Charge and Grease at a Nanobody Interface: A Worked Example

A protein surface that mixes charged and greasy groups sets a binder two tasks at once. Buried charges need partners, because stripping water from an unpaired charge is costly, while exposed hydrophobic patches reward side chains that cover them. The site considered here has both: acidic residues and an arginine lie close to phenylalanine, proline, valine and alanine, spread over helices and loops. The target is a STAS/SEC14 domain-containing protein from Asticcacaulis, and the binder is a nanobody, a single antibody domain that makes contact mainly through its three CDR loops.

The structures and the outcomes below all come from computation, not from an assay, so whether any of these designs really binds is unknown.

Target sequence: MPRPLRLSHLIDTDNNLLIVTARGDYTSEGFVDALIDLYQKIEKPWLYDRILDMRSAQGVVELSDLMRAAAWLTQAAGTPPPPRRRLALISNDPFDRARLNALGDAFPKAFIQLFDRRDEAIEWLASSQP
Starting nanobody: QVQLQESGGGLVQAGGSLRLSCAASGRTDGIYDVGWFRQAPGKEREFVAAVFLSFGIPYNADSVKGRFTISRDNAKNTVSLQMNSLKPEDTAVYYCAALTKDRDVGVYRSYWGQGTQVTVSS

Predicted starting complex, target first:
């Protein structure tokens, strides 16, 4: 029996982070729909680096759906566009890191990366990379 | 719901070759991704190679690129890993893994085989 998808969030203003935690079972489209709904409840969500912690959830997020969420943030931010912020995904799916790596240069690794652990994600987001 | 059984492991001299096979049985119609991982003594399990349904081409970890080839035979519900130019560093238990997606409800589940030992002697 699929568990309903639930998203919760925490804003860490000291580190300019929005941390989203997912629980339950999800389809790729359903996850991104829920993520966009969450963003609409947050003031200026495009201003934060973001962590999506997926370790308590089961599913796969396809690149096309992730890009739909990114497009929503860009459109909601308006003009002039703000500096692009980074997204860290944390996942227990054994194939997620390999799937990201298989995209190669088609995916801007400077802005989206996948991690097994939260401390790795925080370390990456704290780095001075563009 | 899905059972995975590896075969083909063993002892081989450095520079040699082995072919691992993974047979899937049970409810195999929902297999989304399938691949190989390995775990050497004292190390964390690491990715080796996979076939991803979403883009359909094989992908290998950098450490085995050019030496290992994954292939999938859908008629036999098997996935194979051809391992050439083997090195002592390839010594590990090799695991077949599959990610399934239920077509009706969309639930994803991971399944793992029991593992097969590969030992590469120098």
């Amino acid at each position: 029996m699929p568990r309903p998808l639930r998203l919760s969030h925490l804003i860490d203003t000291d580190n300019n982070l929005l941390i989203v935690t997912a629980r339950g079972d999800y389809t790729s489209e359903g996850f991104v729909d829920a993520l966009i709904d969450l963003y609409q409840k947050i003031e200026k969500p495009w201003l934060y680096d973001r962590i999506l912690d997926m370790r308590s959830a089961q599913g796969v997020v396809e690149l096309s759906d992730l890009m739909r969420a990114a497009a929503w943030l860009t459109q909601a931010a308006g003009t002039p566009p703000p500096p692009r912020r980074r997204l860290a995904l944390i996942s227990n799916d054994p194939f997620d890191r390999a799937r990201l790596n298989a995209l190669g240069d088609a995916f801007p690794k400077a802005f989206i990366q996948l991690f097994d652990r939260r401390d790795e994600a925080i370390e990456w987001l704290a780095s001075s990379q563009p | 719901q899905v059972q995975l059984q590896e075969s083909g492991g063993g002892l081989v001299q450095a520079g040699g070759s082995l072919r691992l096979s993974c047979a899937a049985s049970g409810r195999t119609d929902g297999i989304y991704d399938v691949g190989w991982f390995r775990q050497a003594p004292g190390k964390e399990r690491e990715f080796v190679a996979a076939v991803f349904l979403s883009f359909g081409i094989p992908y290998n970890a950098d450490s085995v690129k050019g030496r290992f080839t994954i292939s999938r035979d859908n008629a036999k519900n098997t996935v194979s890993l051809q391992m050439n130019s083997l090195k002592p560093e390839d010594t590990a238990v090799y695991y077949c893994a599959a990610l399934t997606k239920d077509r009706d409800v969309g639930v994803y589940r991971s399944y793992w085989g029991q593992g097969t030992q590969v030992t590469v002697s120098s």

Residues are numbered sequentially along each chain, not by an antibody scheme. Each trial edits the best design so far, called the incumbent, and an edit is carried forward only if the new design ranks higher. At the outset the starting nanobody is the incumbent.

The first trial was D33W+S110W, and the double variant was predicted to bind far more weakly, so the incumbent stayed. In the incumbent, the binder's Asp33, in CDR1, lay against target Phe95 and formed a salt bridge with target Arg99. Ser110, in CDR3, only grazed target Pro94. With both tryptophans in place, the model could not settle on an interface. Losing the negative charge that paired with target Arg99 may be part of the reason, but the two edits were not separated.

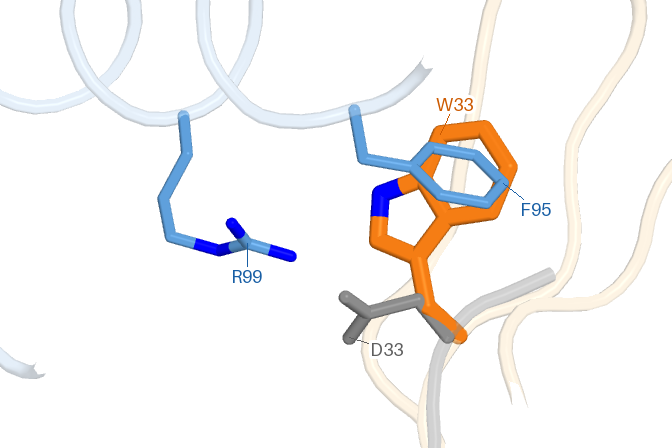
Close-up of D33W, with the old side chain gray, the new one orange and target residues Phe95 and Arg99 blue, the variant being laid onto the earlier design's pose. In every panel, a dashed line is a polar contact in that particular model; only those that persist from model to model count as bonds in the text.

The next trial made a single edit at the same CDR1 position, D33Y. It too ranked far lower, and Asp33 was kept. Again no interface was predicted with confidence, so there are no new contacts to compare. Tyrosine is aromatic and could in principle suit Phe95, but it has no negative charge to offer target Arg99, which probably matters here.

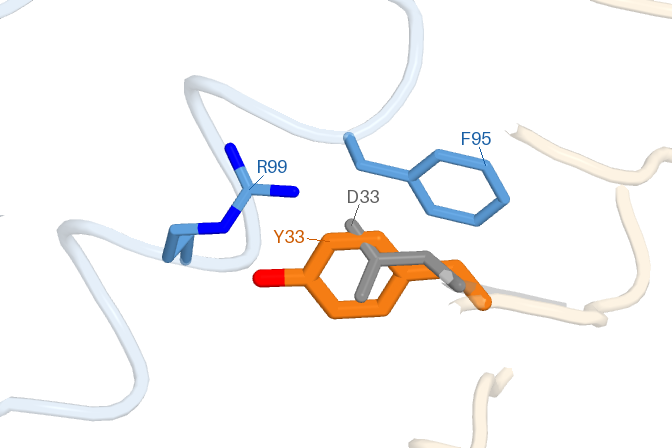
Close-up of D33Y near target residues Phe95 and Arg99, the variant being laid onto the earlier design's pose.

Trial 3 turned to CDR3 with L99R, which was predicted to strengthen binding greatly and became the incumbent. Leu99 had rested on target Phe95 alone. The binder's new Arg99 kept that contact, added Val60, and formed salt bridges with target Asp93 and Asp96. It also sat near target Arg99, a like charge, but pairing with two acids probably outweighed this. Elsewhere, the binder's Ser54 and Ser110 gained hydrogen bonds to target Arg99 and Asp93, while Phe52 and Phe55 each lost a packing contact.

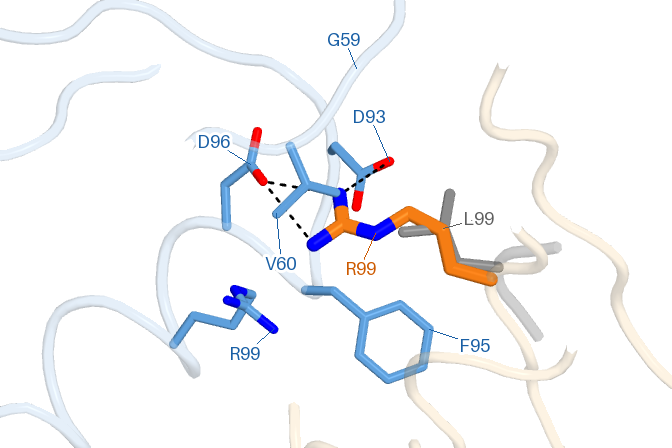
Close-up of L99R with target residues Gly59, Val60, Asp93, Phe95, Asp96 and Arg99.

In trial 4 the edit was V105T, also in CDR3, and the design ranked about level with the incumbent, so it was not adopted. Val105 had touched target Pro2, and Thr105 did the same. The two side chains are similar in size, which fits the absence of a clear change.

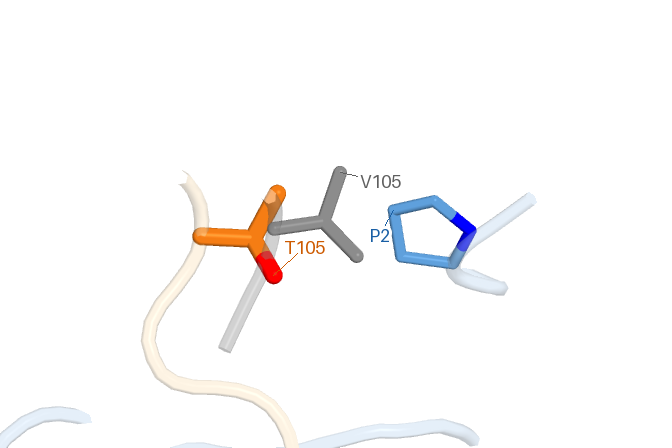
Close-up of V105T beside target residue Pro2.

Trial 5 combined P58S+V107I+Y108I. It made no clear difference to predicted binding, and none of the three was kept. Position 58, in CDR2, had no steady target contact before or after. In CDR3, Ile107 still met target Pro2 and Asp25, and Ile108 still met Gly59 and Val60, as the tyrosine had. The binder's Ser110 lost its hydrogen bond to target Asp93, and Phe55 exchanged Ala102 for Arg99.

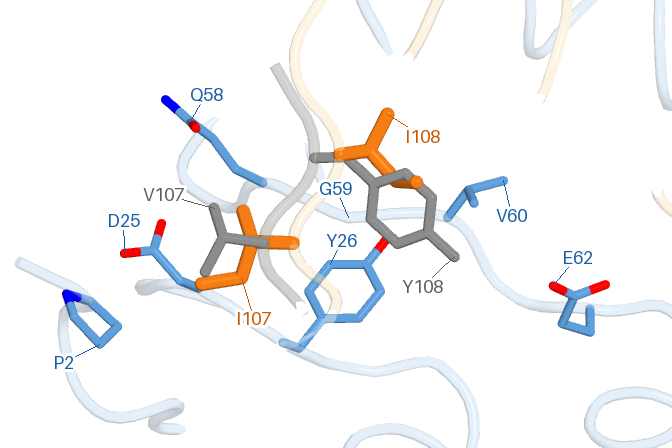
Close-up of V107I and Y108I with target residues Pro2, Asp25, Tyr26, Gln58, Gly59, Val60 and Glu62.

Trial 6 tested V105T+V107I+Y108I, and this set was predicted to strengthen binding, so all three edits were carried forward. Thr105 stayed on target Pro2. Ile107 gave up Pro2 for Tyr26 while keeping Asp25, and Ile108 kept Val60 as its backbone gained a hydrogen bond to target Gln58. The binder's Tyr32 and Arg109 also gained contacts, with target Arg99 and Gln58. No single edit can take the credit: V105T alone had been neutral, and the two isoleucines had brought no gain alongside P58S.

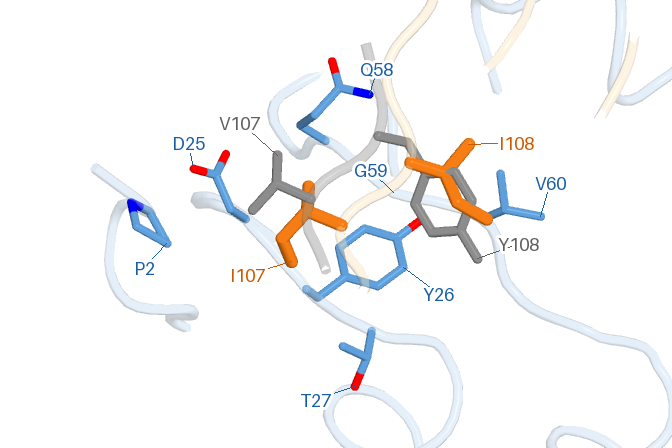
Close-up of V107I and Y108I with target residues Pro2, Asp25, Tyr26, Thr27, Gln58, Gly59 and Val60.

The pair G30S+F55L came next, and it ranked far lower than the incumbent, which stood. Position 30, in CDR1, made no steady contact with either residue. In CDR2, Phe55 had covered target Ala102 and Leu103; Leu55 kept Leu103 and exchanged Ala102 for Arg99. Thr105 and the binder's Arg109 lost their contacts with Pro2 and Gln58. These modest shifts do not account for so large a drop, and the trial does not show which edit was responsible.

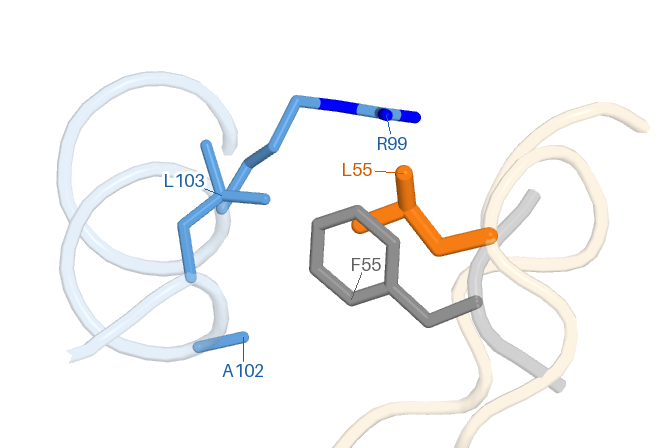
Close-up of F55L with target residues Arg99, Ala102 and Leu103.

With Y59L+R99I+I108L, trial 8, predicted binding became much weaker, and nothing was kept. Ile99 retained only target Phe95, losing the salt bridges to Asp93 and Asp96. Leu59, in CDR2, kept Ala102 but lost Asn101, whereas Leu108 preserved the contacts of Ile108. The loss of charge at binder position 99 is the likeliest cause, though the edits were made together.

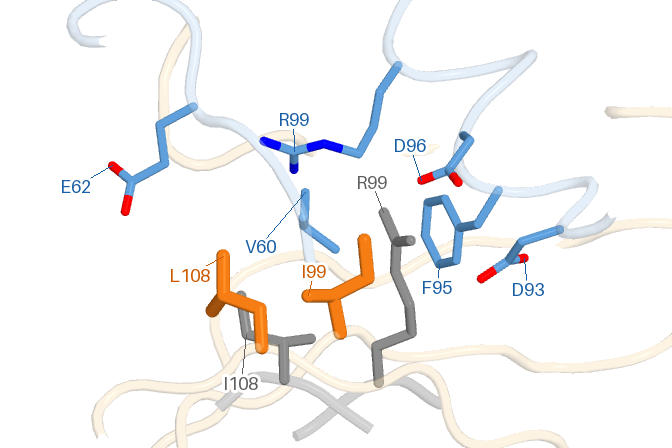
Close-up of R99I and I108L with target residues Val60, Glu62, Asp93, Phe95, Asp96 and Arg99.

Trial 9 paired Y32F+D33E in CDR1; it ranked far lower, and the incumbent remained. Tyr32 had packed on target Val60 and Arg99 and hydrogen-bonded to Glu62 and Arg99, while Asp33 held its salt bridge. The variant's interface could not be placed with confidence. Phenylalanine lacks tyrosine's hydroxyl, and glutamate keeps the charge of aspartate on a longer side chain. Either change could have done the harm.

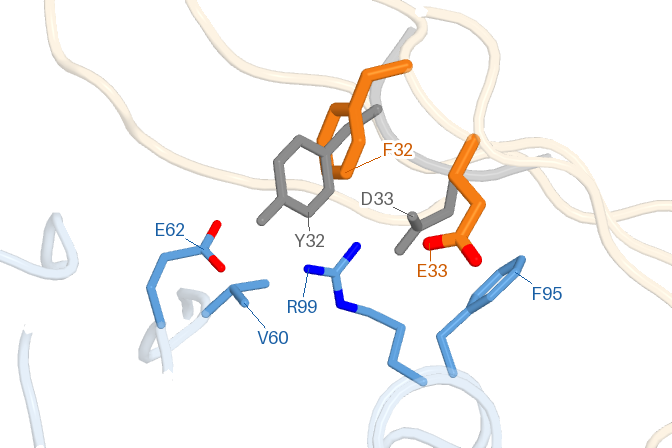
Close-up of Y32F and D33E with target residues Val60, Glu62, Phe95 and Arg99, the variant being laid onto the earlier design's pose.

G30S+D104T was the tenth trial, and it was predicted to weaken binding, so neither edit was retained. Neither position, one in CDR1 and one in CDR3, steadily touched the target before or after. Nearby in CDR3, however, the backbone hydrogen bond from Ile108 to target Gln58 disappeared, as did the contacts of Thr105 with Pro2 and of the binder's Arg109 with Gln58. Why these edits should disturb them is not clear from the contacts.

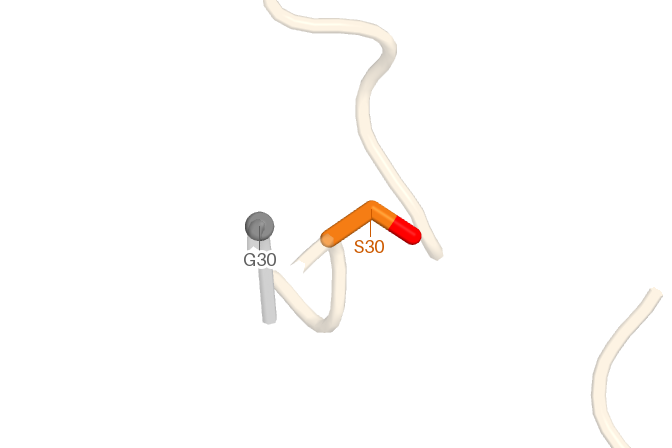
Close-up of G30S, with no target residue close enough to be drawn.

Trial 11, D33L+R99Q+I108L, ranked far below the incumbent, and all three edits were dropped. Leu33 still lay on target Phe95 but could not form the salt bridge with Arg99. Gln99 formed hydrogen bonds to target Asp93 and Arg99, yet had no charge with which to pair with Asp93 and Asp96. Leu108 again matched isoleucine's contacts. New contacts by the binder's Tyr59 and Lys101 evidently did not compensate, and the lost charges are a reasonable suspect.

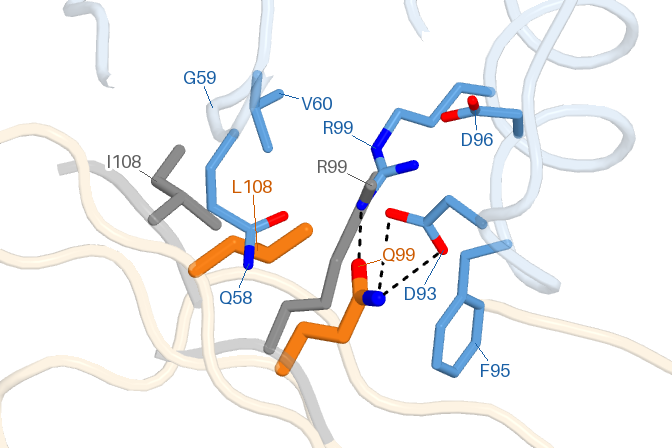
Close-up of R99Q and I108L with target residues Gln58, Gly59, Val60, Asp93, Phe95, Asp96 and Arg99.

D102N, made alone in trial 12, was predicted to weaken binding and was not adopted. This CDR3 position had no steady target contact with either side chain. The only recorded change was that the binder's Arg109 no longer touched target Gln58, which does not explain the result.

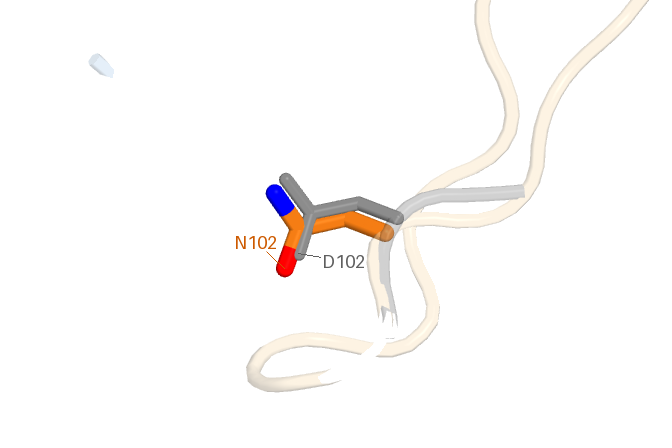
Close-up of D102N, with no target residue close enough to be drawn.

Trial 13 joined D29Y+F55L+I108V, and the outcome was close to level, leaving the incumbent in place. Tyr29 made no steady contact, just as Asp29 had made none. Leu55 touched target Ala102 and Leu103 only lightly, while Val108 kept both the packing on Val60 and the backbone hydrogen bond to Gln58. Valine and isoleucine are both compact and hydrophobic, which fits the unchanged contacts at 108.

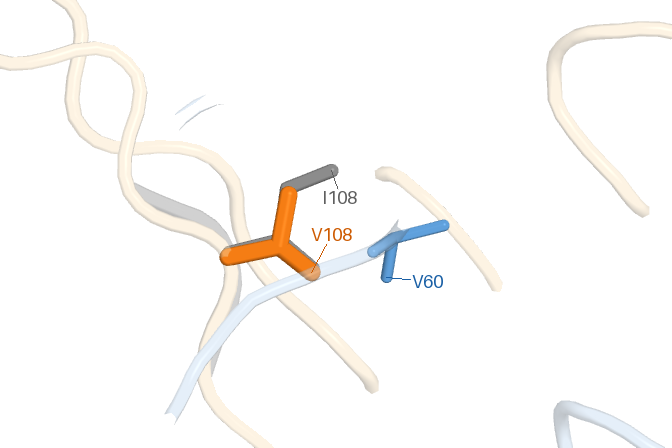
Close-up of I108V with target residue Val60.

The single edit Y59D, in CDR2, ranked lower in trial 14, and Tyr59 stayed. The tyrosine had packed on target Asn101 and Ala102; the aspartate reached only Ala102. A small charged side chain offers less surface for packing than an aromatic ring, a probable reason for the loss.

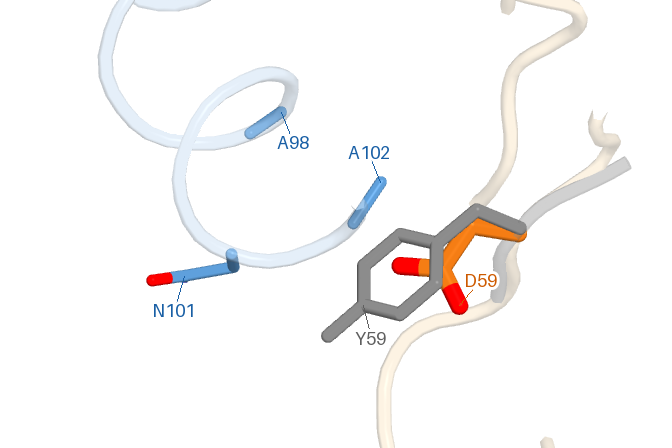
Close-up of Y59D with target residues Ala98, Asn101 and Ala102.

In trial 15, F55L+K101R was predicted to strengthen binding, and both edits entered the incumbent. Leu55 moved from target Ala102 to Arg99 and kept Leu103. Arg101, in CDR3, came just within reach of target Glu62, where lysine had made no steady contact. Leucine at 55 had shown much the same contacts in the far weaker pairing with G30S, so the gain cannot be assigned to it, and K101R was never tried alone.

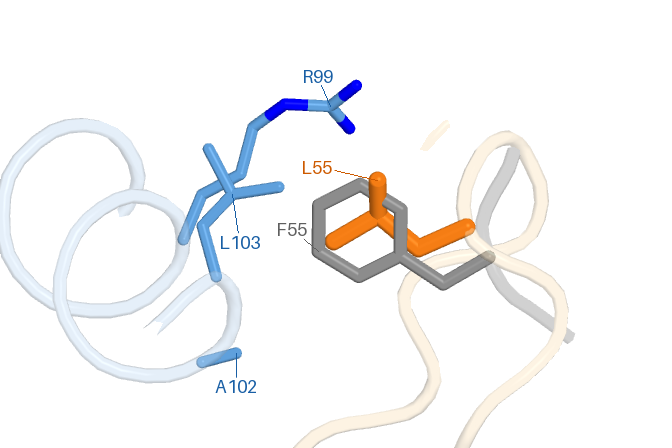
Close-up of F55L with target residues Arg99, Ala102 and Leu103.

Trial 16 was T28G+L53V+D102N, and it ranked about the same as the incumbent, so no edit was kept. None of the three positions steadily touched the target before or after. D102N had ranked lower by itself in an earlier background, and the contacts do not explain the difference.

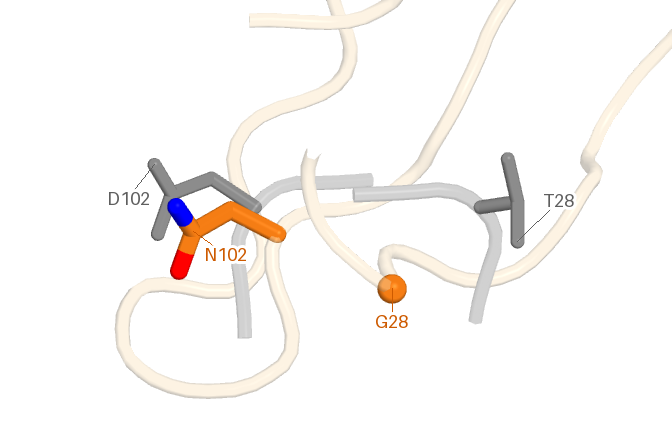
Close-up of T28G and D102N, the old binder being laid onto the new pose, with no target residue close enough to be drawn.

The best design overall was therefore the one from trial 15, which carries F55L+L99R+K101R+V105T+V107I+Y108I and was predicted to bind far more strongly than the starting nanobody.

Final nanobody: QVQLQESGGGLVQAGGSLRLSCAASGRTDGIYDVGWFRQAPGKEREFVAAVFLSLGIPYNADSVKGRFTISRDNAKNTVSLQMNSLKPEDTAVYYCAARTRDRDTGIIRSYWGQGTQVTVSS

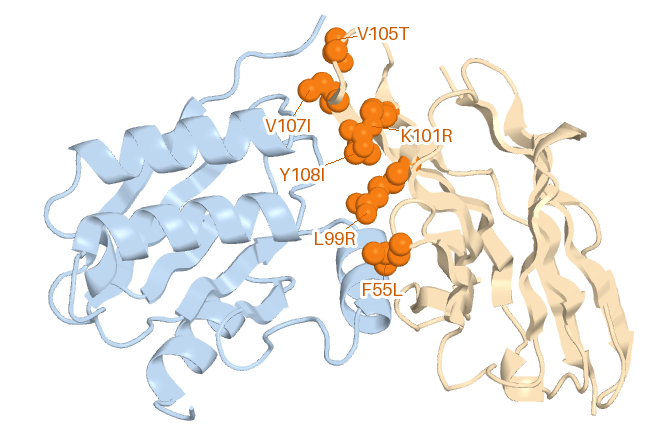
The whole final complex, with the target pale blue, the binder pale orange and the side chains that differ from the start shown as orange spheres.

What the predictions favor is a binder that answers this target's charges in place and covers the greasy surface between them. Two binder positions stand out. Position 33 favors aspartate, facing target Arg99 and Phe95: tyrosine alone ranked far lower, as did tryptophan, glutamate and leucine in combinations. Position 99 favors arginine, facing target Asp93 and Asp96: it far outranked leucine, and designs with isoleucine or glutamine there fell far behind, though other edits came with them. Position 59 favors tyrosine over aspartate, for packing on Asn101 and Ala102. Tyr32 packs and hydrogen-bonds in the final model, but its replacement was tested only beside D33E.

At 107 and 108, compact hydrophobic side chains suit target Asp25, Tyr26 and Val60, and threonine at 105 is tolerated against Pro2. Leucine at 55 is acceptable in some combinations, not all. The things to avoid are removing the charge at 33 or 99, and putting a small acid at 59. Positions without contacts also deserve caution: D102N alone ranked lower, and both designs with G30S did too, for reasons the contacts leave open.